Scientist: This site asks a binder to cover hydrophobic and aromatic side chains while satisfying the acidic residues and arginines around them. The target is a 4-oxalocrotonate tautomerase-like domain-containing protein from Actinomycetes, and the binder is a nanobody.

Target sequence: MPHLILYAHEPDLATKEAALIAALTDAIVEVYGEWARADAVVQLVGLAPGRWGIGGAPAKNPAPRVTFGIRDGVFARPDGPEILAALARNVTDAIASVLGEKHRAGTTIEFVGAPDGRTAVAGALVSP

Starting nanobody: EVQLVESGGGVVQPGGSLRLSCAASGFTVSNYIMSWVRQAPGKGPEWVSSILAKSGVQLYADSVKGRFTISRDNSKNTLYLQMNSLRPEDTALYYCAKEEDEDLTPKYSSQGTLVTVSS

Structure prediction before any mutation:
């Protein structure tokens, strides 16, 4: 299932969490389809001021960072790069629309693939 | 029960046009990524085109860009591939596919529809 973790400065998230979760879920569904809505996972991680380091020092205004977990099969598709591009656009648009356009330029997304046999649910490995 | 039935193939001269159809039942086509894949004699499968689920964004292989158009008609639950300016190298068995799991693993029809481009 698609699994998105958004890391942001806590003051940027305050009061916007529900709207952001909804917008990020919509971003996934617009690409994958409505079947994915029930299974899509969105987690928000707010970091307190002083806890986000860049270049060896606490950052003043860190932009959001996203780790987007997907299955490796998506990368292997011939249209995989274009699917990833669509996800990146949609996720960035969701962040900008909810958190503000000032966050668009600095938003970073990393797509991380899970190989077959490296996902477990309820203590059991998921078959490919 | 999920079914995909392709039609619209045939024999056409180079430069001609064909429209392929893929009638779907057991699911709503706009809720899934849908794709066209082709297999030429003696070759492996080649992805041709996809249409993303809700957004409807259309994706194409470089070999068909500008000549082929993927579309869907939600009222008929049908996927289409309009093929223009056909070339002999477009000769293949064409399949439609539904992407239905976390890997976006395609499910193909077992039959496909044959397109032959020859003079």
């Amino acid at each position: 299932m698609p699994h998105l973790i958004l890391y942001a400065h806590e003051p940027d998230l305050a009061t916007k969490e529900a709207a952001l979760i909804a917008a990020l879920t919509d971003a996934i569904v617009e690409v994958y389809g409505e079947w994915a809505r029930a299974d899509a996972v969105v987690q928000l991680v707010g970091l307190a001021p002083g806890r986000w380091g860049i270049g060896g020092a606490p950052a003043k205004n860190p932009a959001p960072r996203v780790t987007f977990g997907i299955r490796d099969g998506v990368f292997a598709r011939p249209d995989g790069p274009e699917i990833l591009a669509a996800l990146a656009r949609n996720v960035t648009d969701a962040i900008a629309s909810v958190l503000g356009e000032k966050h668009r330029a600095g938003t970073t997304i990393e797509f991380v693939g899970a190989p077959d046999g490296r996902t477990a649910v309820a203590g059991a490995l998921v078959s490919p | 029960e999920v079914q995909l039935v392709e039609s619209g193939g045939g024999v056409v001269q180079p430069g001609g046009s064909l429209r392929l159809s893929c009638a779907a039942s057991g699911f709503t086509v706009s809720n899934y990524i849908m794709s066209w894949v082709r297999q030429a004699p003696g070759k492996g499968p080649e992805w041709v085109s996809s249409i993303l689920a809700k957004s409807g964004v259309q994706l194409y292989a470089d070999s068909v860009k500008g000549r082929f158009t993927i579309s869907r008609d939600n009222s008929k639950n049908t996927l289409y591939l309009q093929m223009n300016s056909l070339r002999p190298e477009d000769t293949a068995l064409y399949y439609c596919a539904k992407e239905e799991d976390e890997d976006l693993t395609p499910k193909y029809s077992s039959q496909g529809t044959l397109v032959t481009v020859s003079s």

Colleague: The structures and outcomes we discuss all come from computational prediction, with nothing measured. Numbering runs sequentially along each chain, without an antibody scheme.

Scientist: Each change is in the binder and is compared with the parent sequence, the best design up to that point. What does Lys54Arg in CDR2 do?

Colleague: It comes out level in the prediction and is not kept. Lysine rests against target Glu30 and Glu34. Arginine forms salt bridges with them, but loses the backbone hydrogen bond to Glu30 and approaches the target's positive Arg37, so gains and costs may cancel.

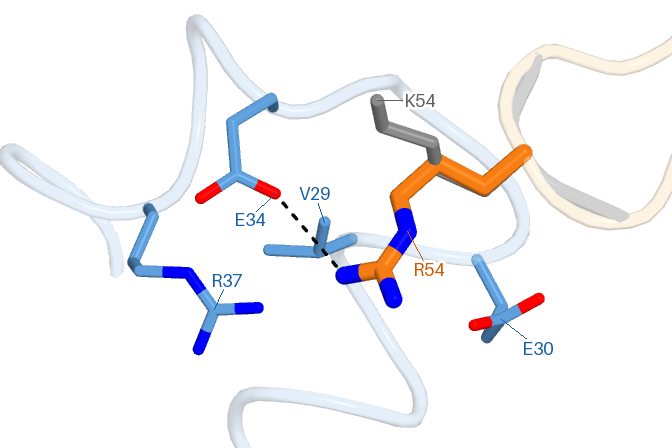
Lys54Arg with target Val29, Glu30, Glu34 and Arg37, showing the old side chain in gray, the new in orange and target residues in blue. The close-ups each come from a single predicted structure, whose polar contacts are dashed; the text goes by what most predictions agree on, which may be fewer bonds.

Scientist: And Asp101Tyr, in CDR3?

Colleague: It is expected to hurt. Aspartate only grazes target Trp35, and the tyrosine variant cannot be placed reliably. The ring may be too bulky here.

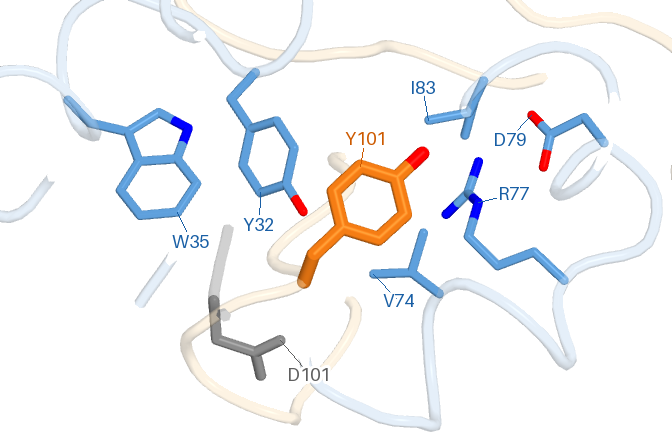
Asp101Tyr laid onto the parent's pose, with target Tyr32, Trp35, Val74, Arg77, Asp79 and Ile83.

Scientist: What about Tyr32Asp in the binder's CDR1?

Colleague: It is predicted to weaken binding greatly. The tyrosine lies against target Trp35, whereas aspartate leaves the binding arrangement uncertain. A small charged group is probably a poor partner for that aromatic surface.

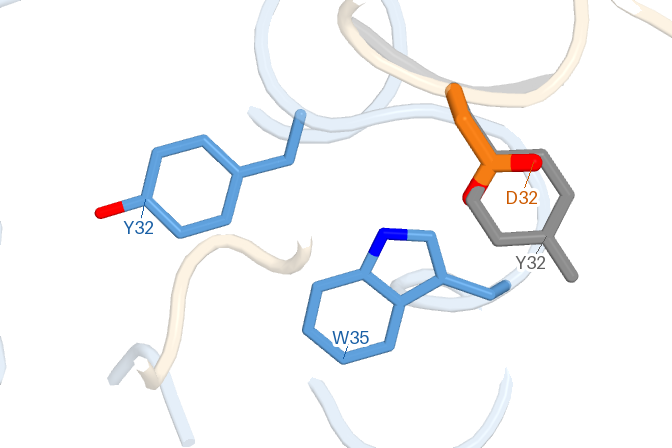
Binder Tyr32Asp with target Tyr32 and Trp35.

Scientist: How does Leu104Ile in CDR3 fare?

Colleague: It comes out behind in the prediction. Leucine nestles among target Tyr32, Val74 and Arg77, and its backbone hydrogen-bonds to Arg77. Isoleucine yields no dependable pose, perhaps because branching next to the backbone fits this patch poorly.

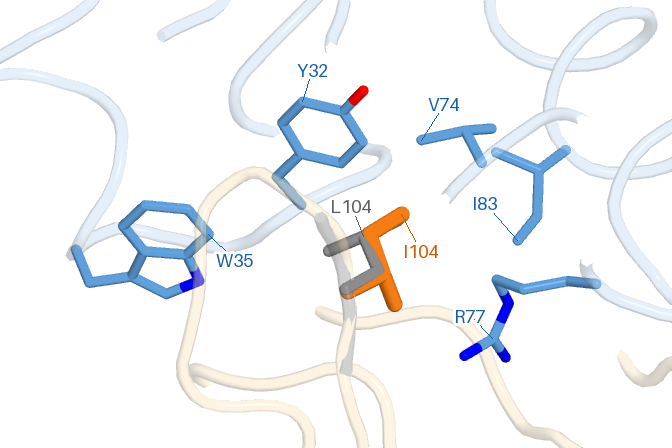
Leu104Ile with target Tyr32, Trp35, Val74, Arg77 and Ile83.

Scientist: What happens with Lys54Ser?

Colleague: It is predicted to strengthen binding and enters the parent sequence. Serine keeps the backbone hydrogen bond with target Glu30 while giving up lysine's packing. Binder Ser55 loses a hydrogen bond to Glu30, and binder Leu104 reaches target Ile83. A small residue may suit this loop, though the contacts don't settle why.

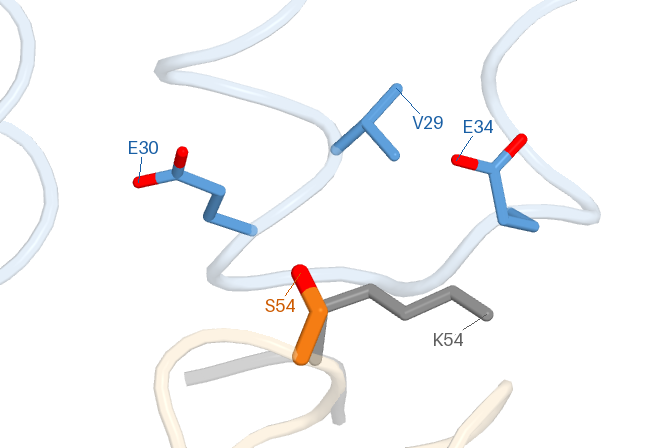
Lys54Ser with target Val29, Glu30 and Glu34.

Scientist: And Asp101Gly?

Colleague: This variant comes out ahead in the prediction, so glycine is carried forward. Like aspartate, it hardly meets target Trp35, and binder Leu104 no longer touches target Ile83. With no contact gained, the benefit may come from backbone freedom or from removing a charge in an acidic loop.

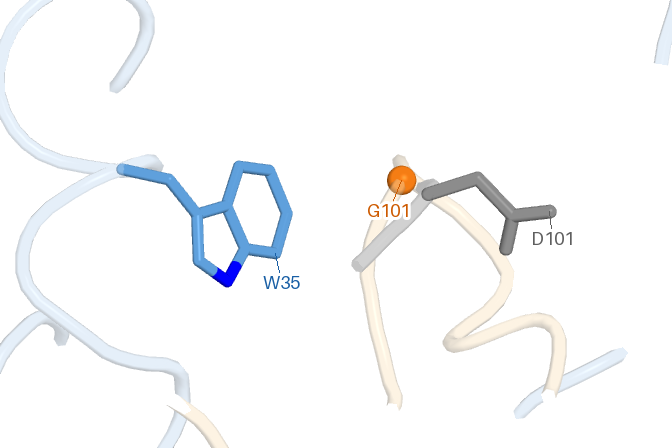
Asp101Gly with target Trp35.

Scientist: What does Ser54Pro do?

Colleague: It is expected to hurt badly. Serine bonds to target Glu30 backbone to backbone, while the proline variant has no trustworthy placement. Proline lacks an amide hydrogen and restricts the backbone, either of which could disrupt that pairing.

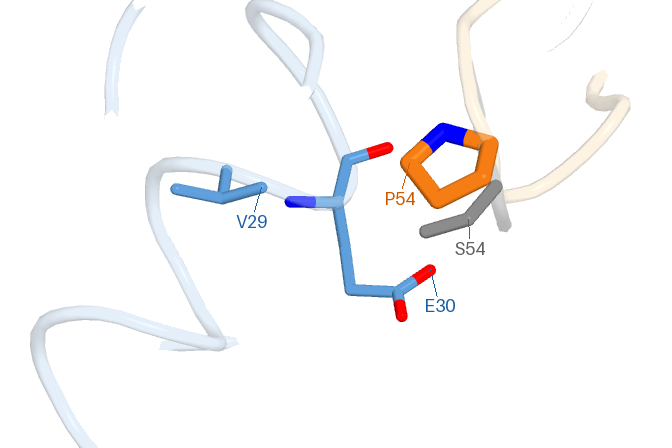
Ser54Pro with target Val29 and Glu30.

Scientist: How about Leu59Asn, on the strand leaving CDR2?

Colleague: Predicted binding is about the same, so leucine stays. Both side chains lie against target Asp79 and Glu82, which suggests that this acidic edge accepts a polar or nonpolar residue of similar size.

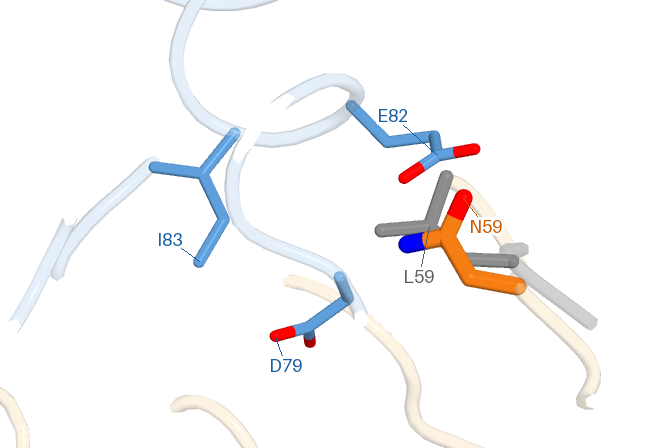
Leu59Asn with target Asp79, Glu82 and Ile83.

Scientist: And Gly101Lys?

Colleague: It falls far behind in the prediction. Lysine makes fuller contact with target Trp35, but binder Leu59 loses target Asp79. Binder Glu102 also loses its hydrogen bond to target Met1 and its packing against Arg71. The long side chain seems to gain its contact by displacing others.

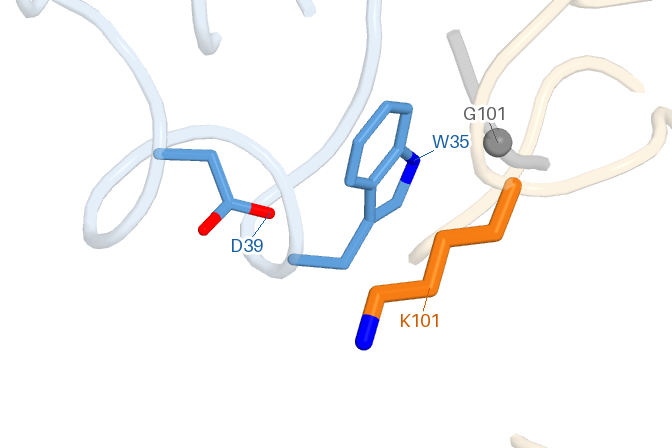
Gly101Lys with target Trp35 and Asp39.

Scientist: What about Asn31Met in CDR1?

Colleague: That change is predicted to weaken binding sharply. Both residues rest against target Glu34 and share a backbone hydrogen bond with it, so the contacts leave the loss unexplained.

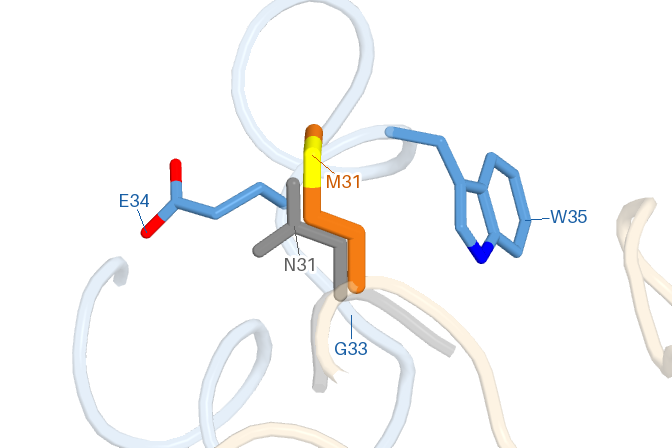
Asn31Met with target Gly33, Glu34 and Trp35.

Scientist: And Ile33His, in the same loop?

Colleague: The prediction puts it far behind. Isoleucine covers target Val31 and Tyr32, and with histidine no convincing complex emerges. A flat, polar ring probably cannot replace that aliphatic packing.

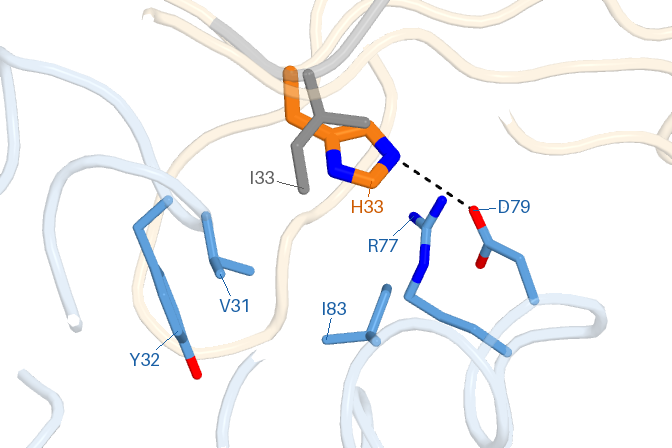
Ile33His with target Val31, Tyr32, Arg77, Asp79 and Ile83.

Scientist: How does Leu104Val compare?

Colleague: It is expected to hurt a great deal. Valine keeps leucine's contacts with target Tyr32, Val74 and Arg77, although binder Leu59 loses target Asp79. Valine is shorter and, like isoleucine, branches near the backbone, so leucine's particular shape appears to matter.

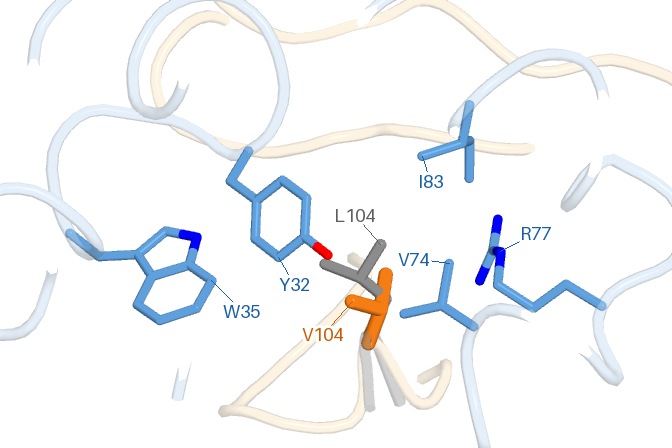
Leu104Val with target Tyr32, Trp35, Val74, Arg77 and Ile83.

Scientist: What follows from Ser50Ala, at the base of CDR2?

Colleague: Binding is predicted to weaken greatly. Serine hydrogen-bonds to target Asp79, which alanine scarcely reaches. Binder Leu104 regains target Ile83, but that apparently cannot make up for depriving the carboxylate of its hydroxyl partner.

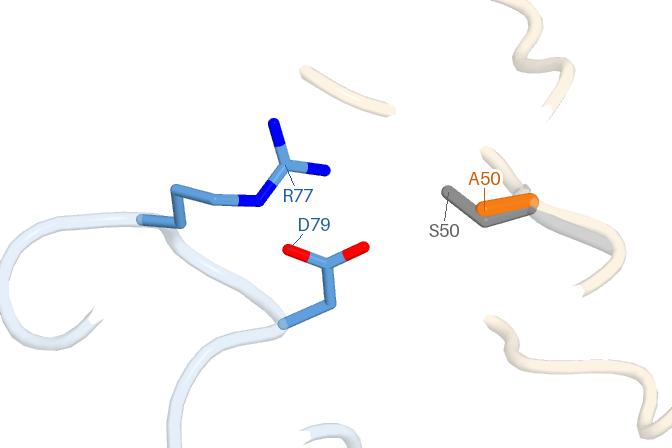
Ser50Ala with target Arg77 and Asp79.

Scientist: And Leu59Ile?

Colleague: It is expected to help and joins the parent sequence. Isoleucine touches target Asp79 and Glu82 just as leucine does, so the contacts offer no explanation. Its beta branching may suit the strand better than either leucine or asparagine.

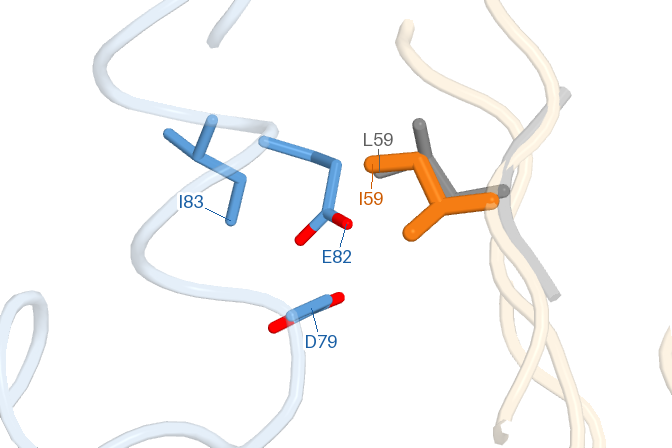
Leu59Ile with target Asp79, Glu82 and Ile83.

Scientist: What does Glu102Asp in CDR3 do?

Colleague: It makes little difference to the prediction, and glutamate remains. The shorter acid still hydrogen-bonds to the backbone of target Met1 and touches Met1 and Arg71. The salt bridge to Arg71 disappears, which suggests it is dispensable.

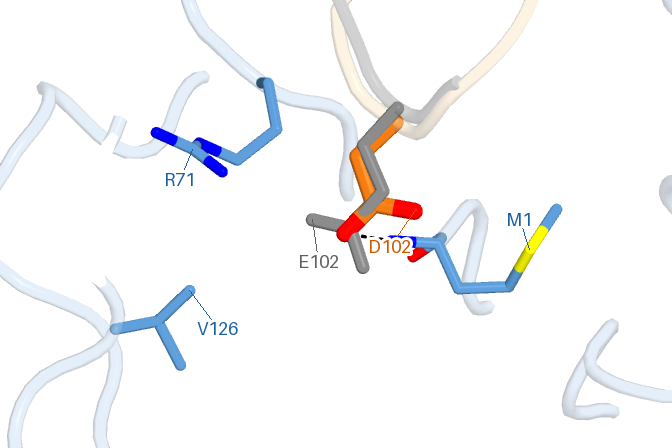
Glu102Asp with target Met1, Arg71 and Val126.

Scientist: How about Gly101Ile?

Colleague: This one comes out behind in the prediction. Where glycine skims target Trp35, isoleucine leans on target Tyr32. Binder Leu104 shifts to target Gly73, losing target Tyr32, Val74 and its hydrogen bond to Arg77. Added bulk again seems to disturb neighbouring contacts.

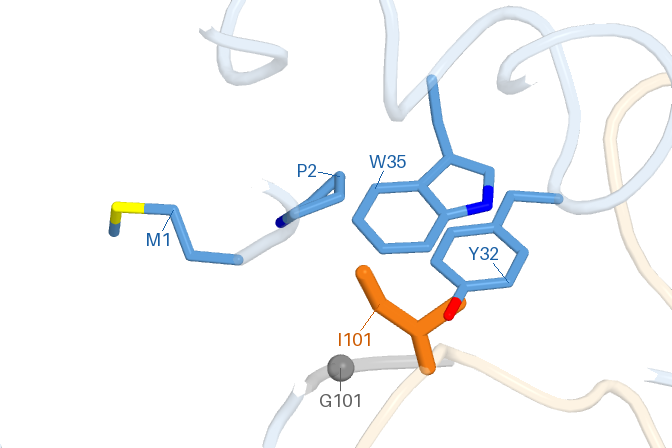
Gly101Ile with the parent laid onto the new pose, showing target Met1, Pro2, Tyr32 and Trp35.

Scientist: And binder Tyr32Met?

Colleague: It is expected to be roughly neutral, so tyrosine stays. Methionine also lies against target Trp35. Taken with the aspartate variant, this suggests a need for a sizeable nonpolar surface, aromatic or otherwise.

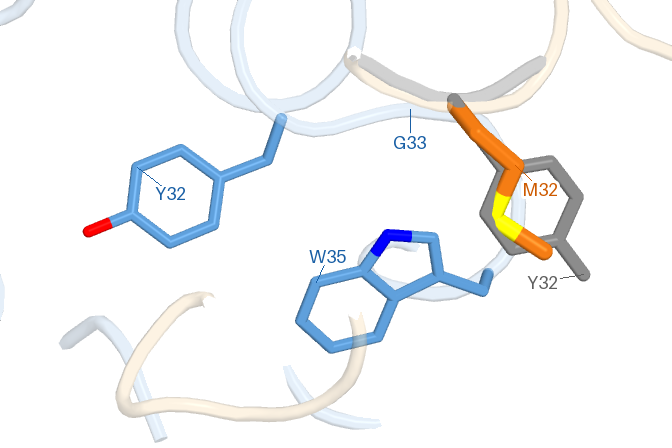
Binder Tyr32Met with target Tyr32, Gly33 and Trp35.

Scientist: Which design is best overall?

Colleague: The one carrying Lys54Ser, Leu59Ile and Asp101Gly. It comes out far ahead of the start in the prediction, with a confidently modelled interface.

Final sequence: EVQLVESGGGVVQPGGSLRLSCAASGFTVSNYIMSWVRQAPGKGPEWVSSILASSGVQIYADSVKGRFTISRDNSKNTLYLQMNSLRPEDTALYYCAKEEGEDLTPKYSSQGTLVTVSS

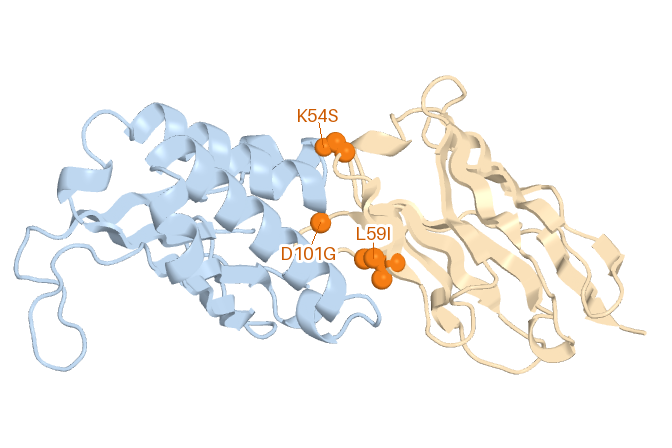
The whole final complex, with the target in pale blue, the binder in pale orange and side chains that differ from the start as orange spheres.

Scientist: So what does this target want from a binder?

Colleague: The predictions favor well-fitted nonpolar side chains: binder Leu104 among target Tyr32, Val74 and Arg77, binder Ile33 over target Val31 and Tyr32, and tyrosine or methionine at binder position 32 against target Trp35.

Around these, they favor the binder's Ser50 hydroxyl at target Asp79, its Asn31 beside target Glu34, and its Ser54 pairing with the backbone of target Glu30. Isoleucine does best at binder position 59, glycine does best at 101, and either acid serves at 102. Binder Glu99 and Asp103 form salt bridges with target Arg77 and Arg71 respectively, and binder Trp47 covers target Pro78 and Asp79, though no variant tests them.

In the binder, the predictions argue against bulk at 101, proline at 54, beta branching at 104, aspartate at 32, histidine at 33, methionine at 31 and removing the hydroxyl at 50. They give little reason to add a contact at the expense of those already in place.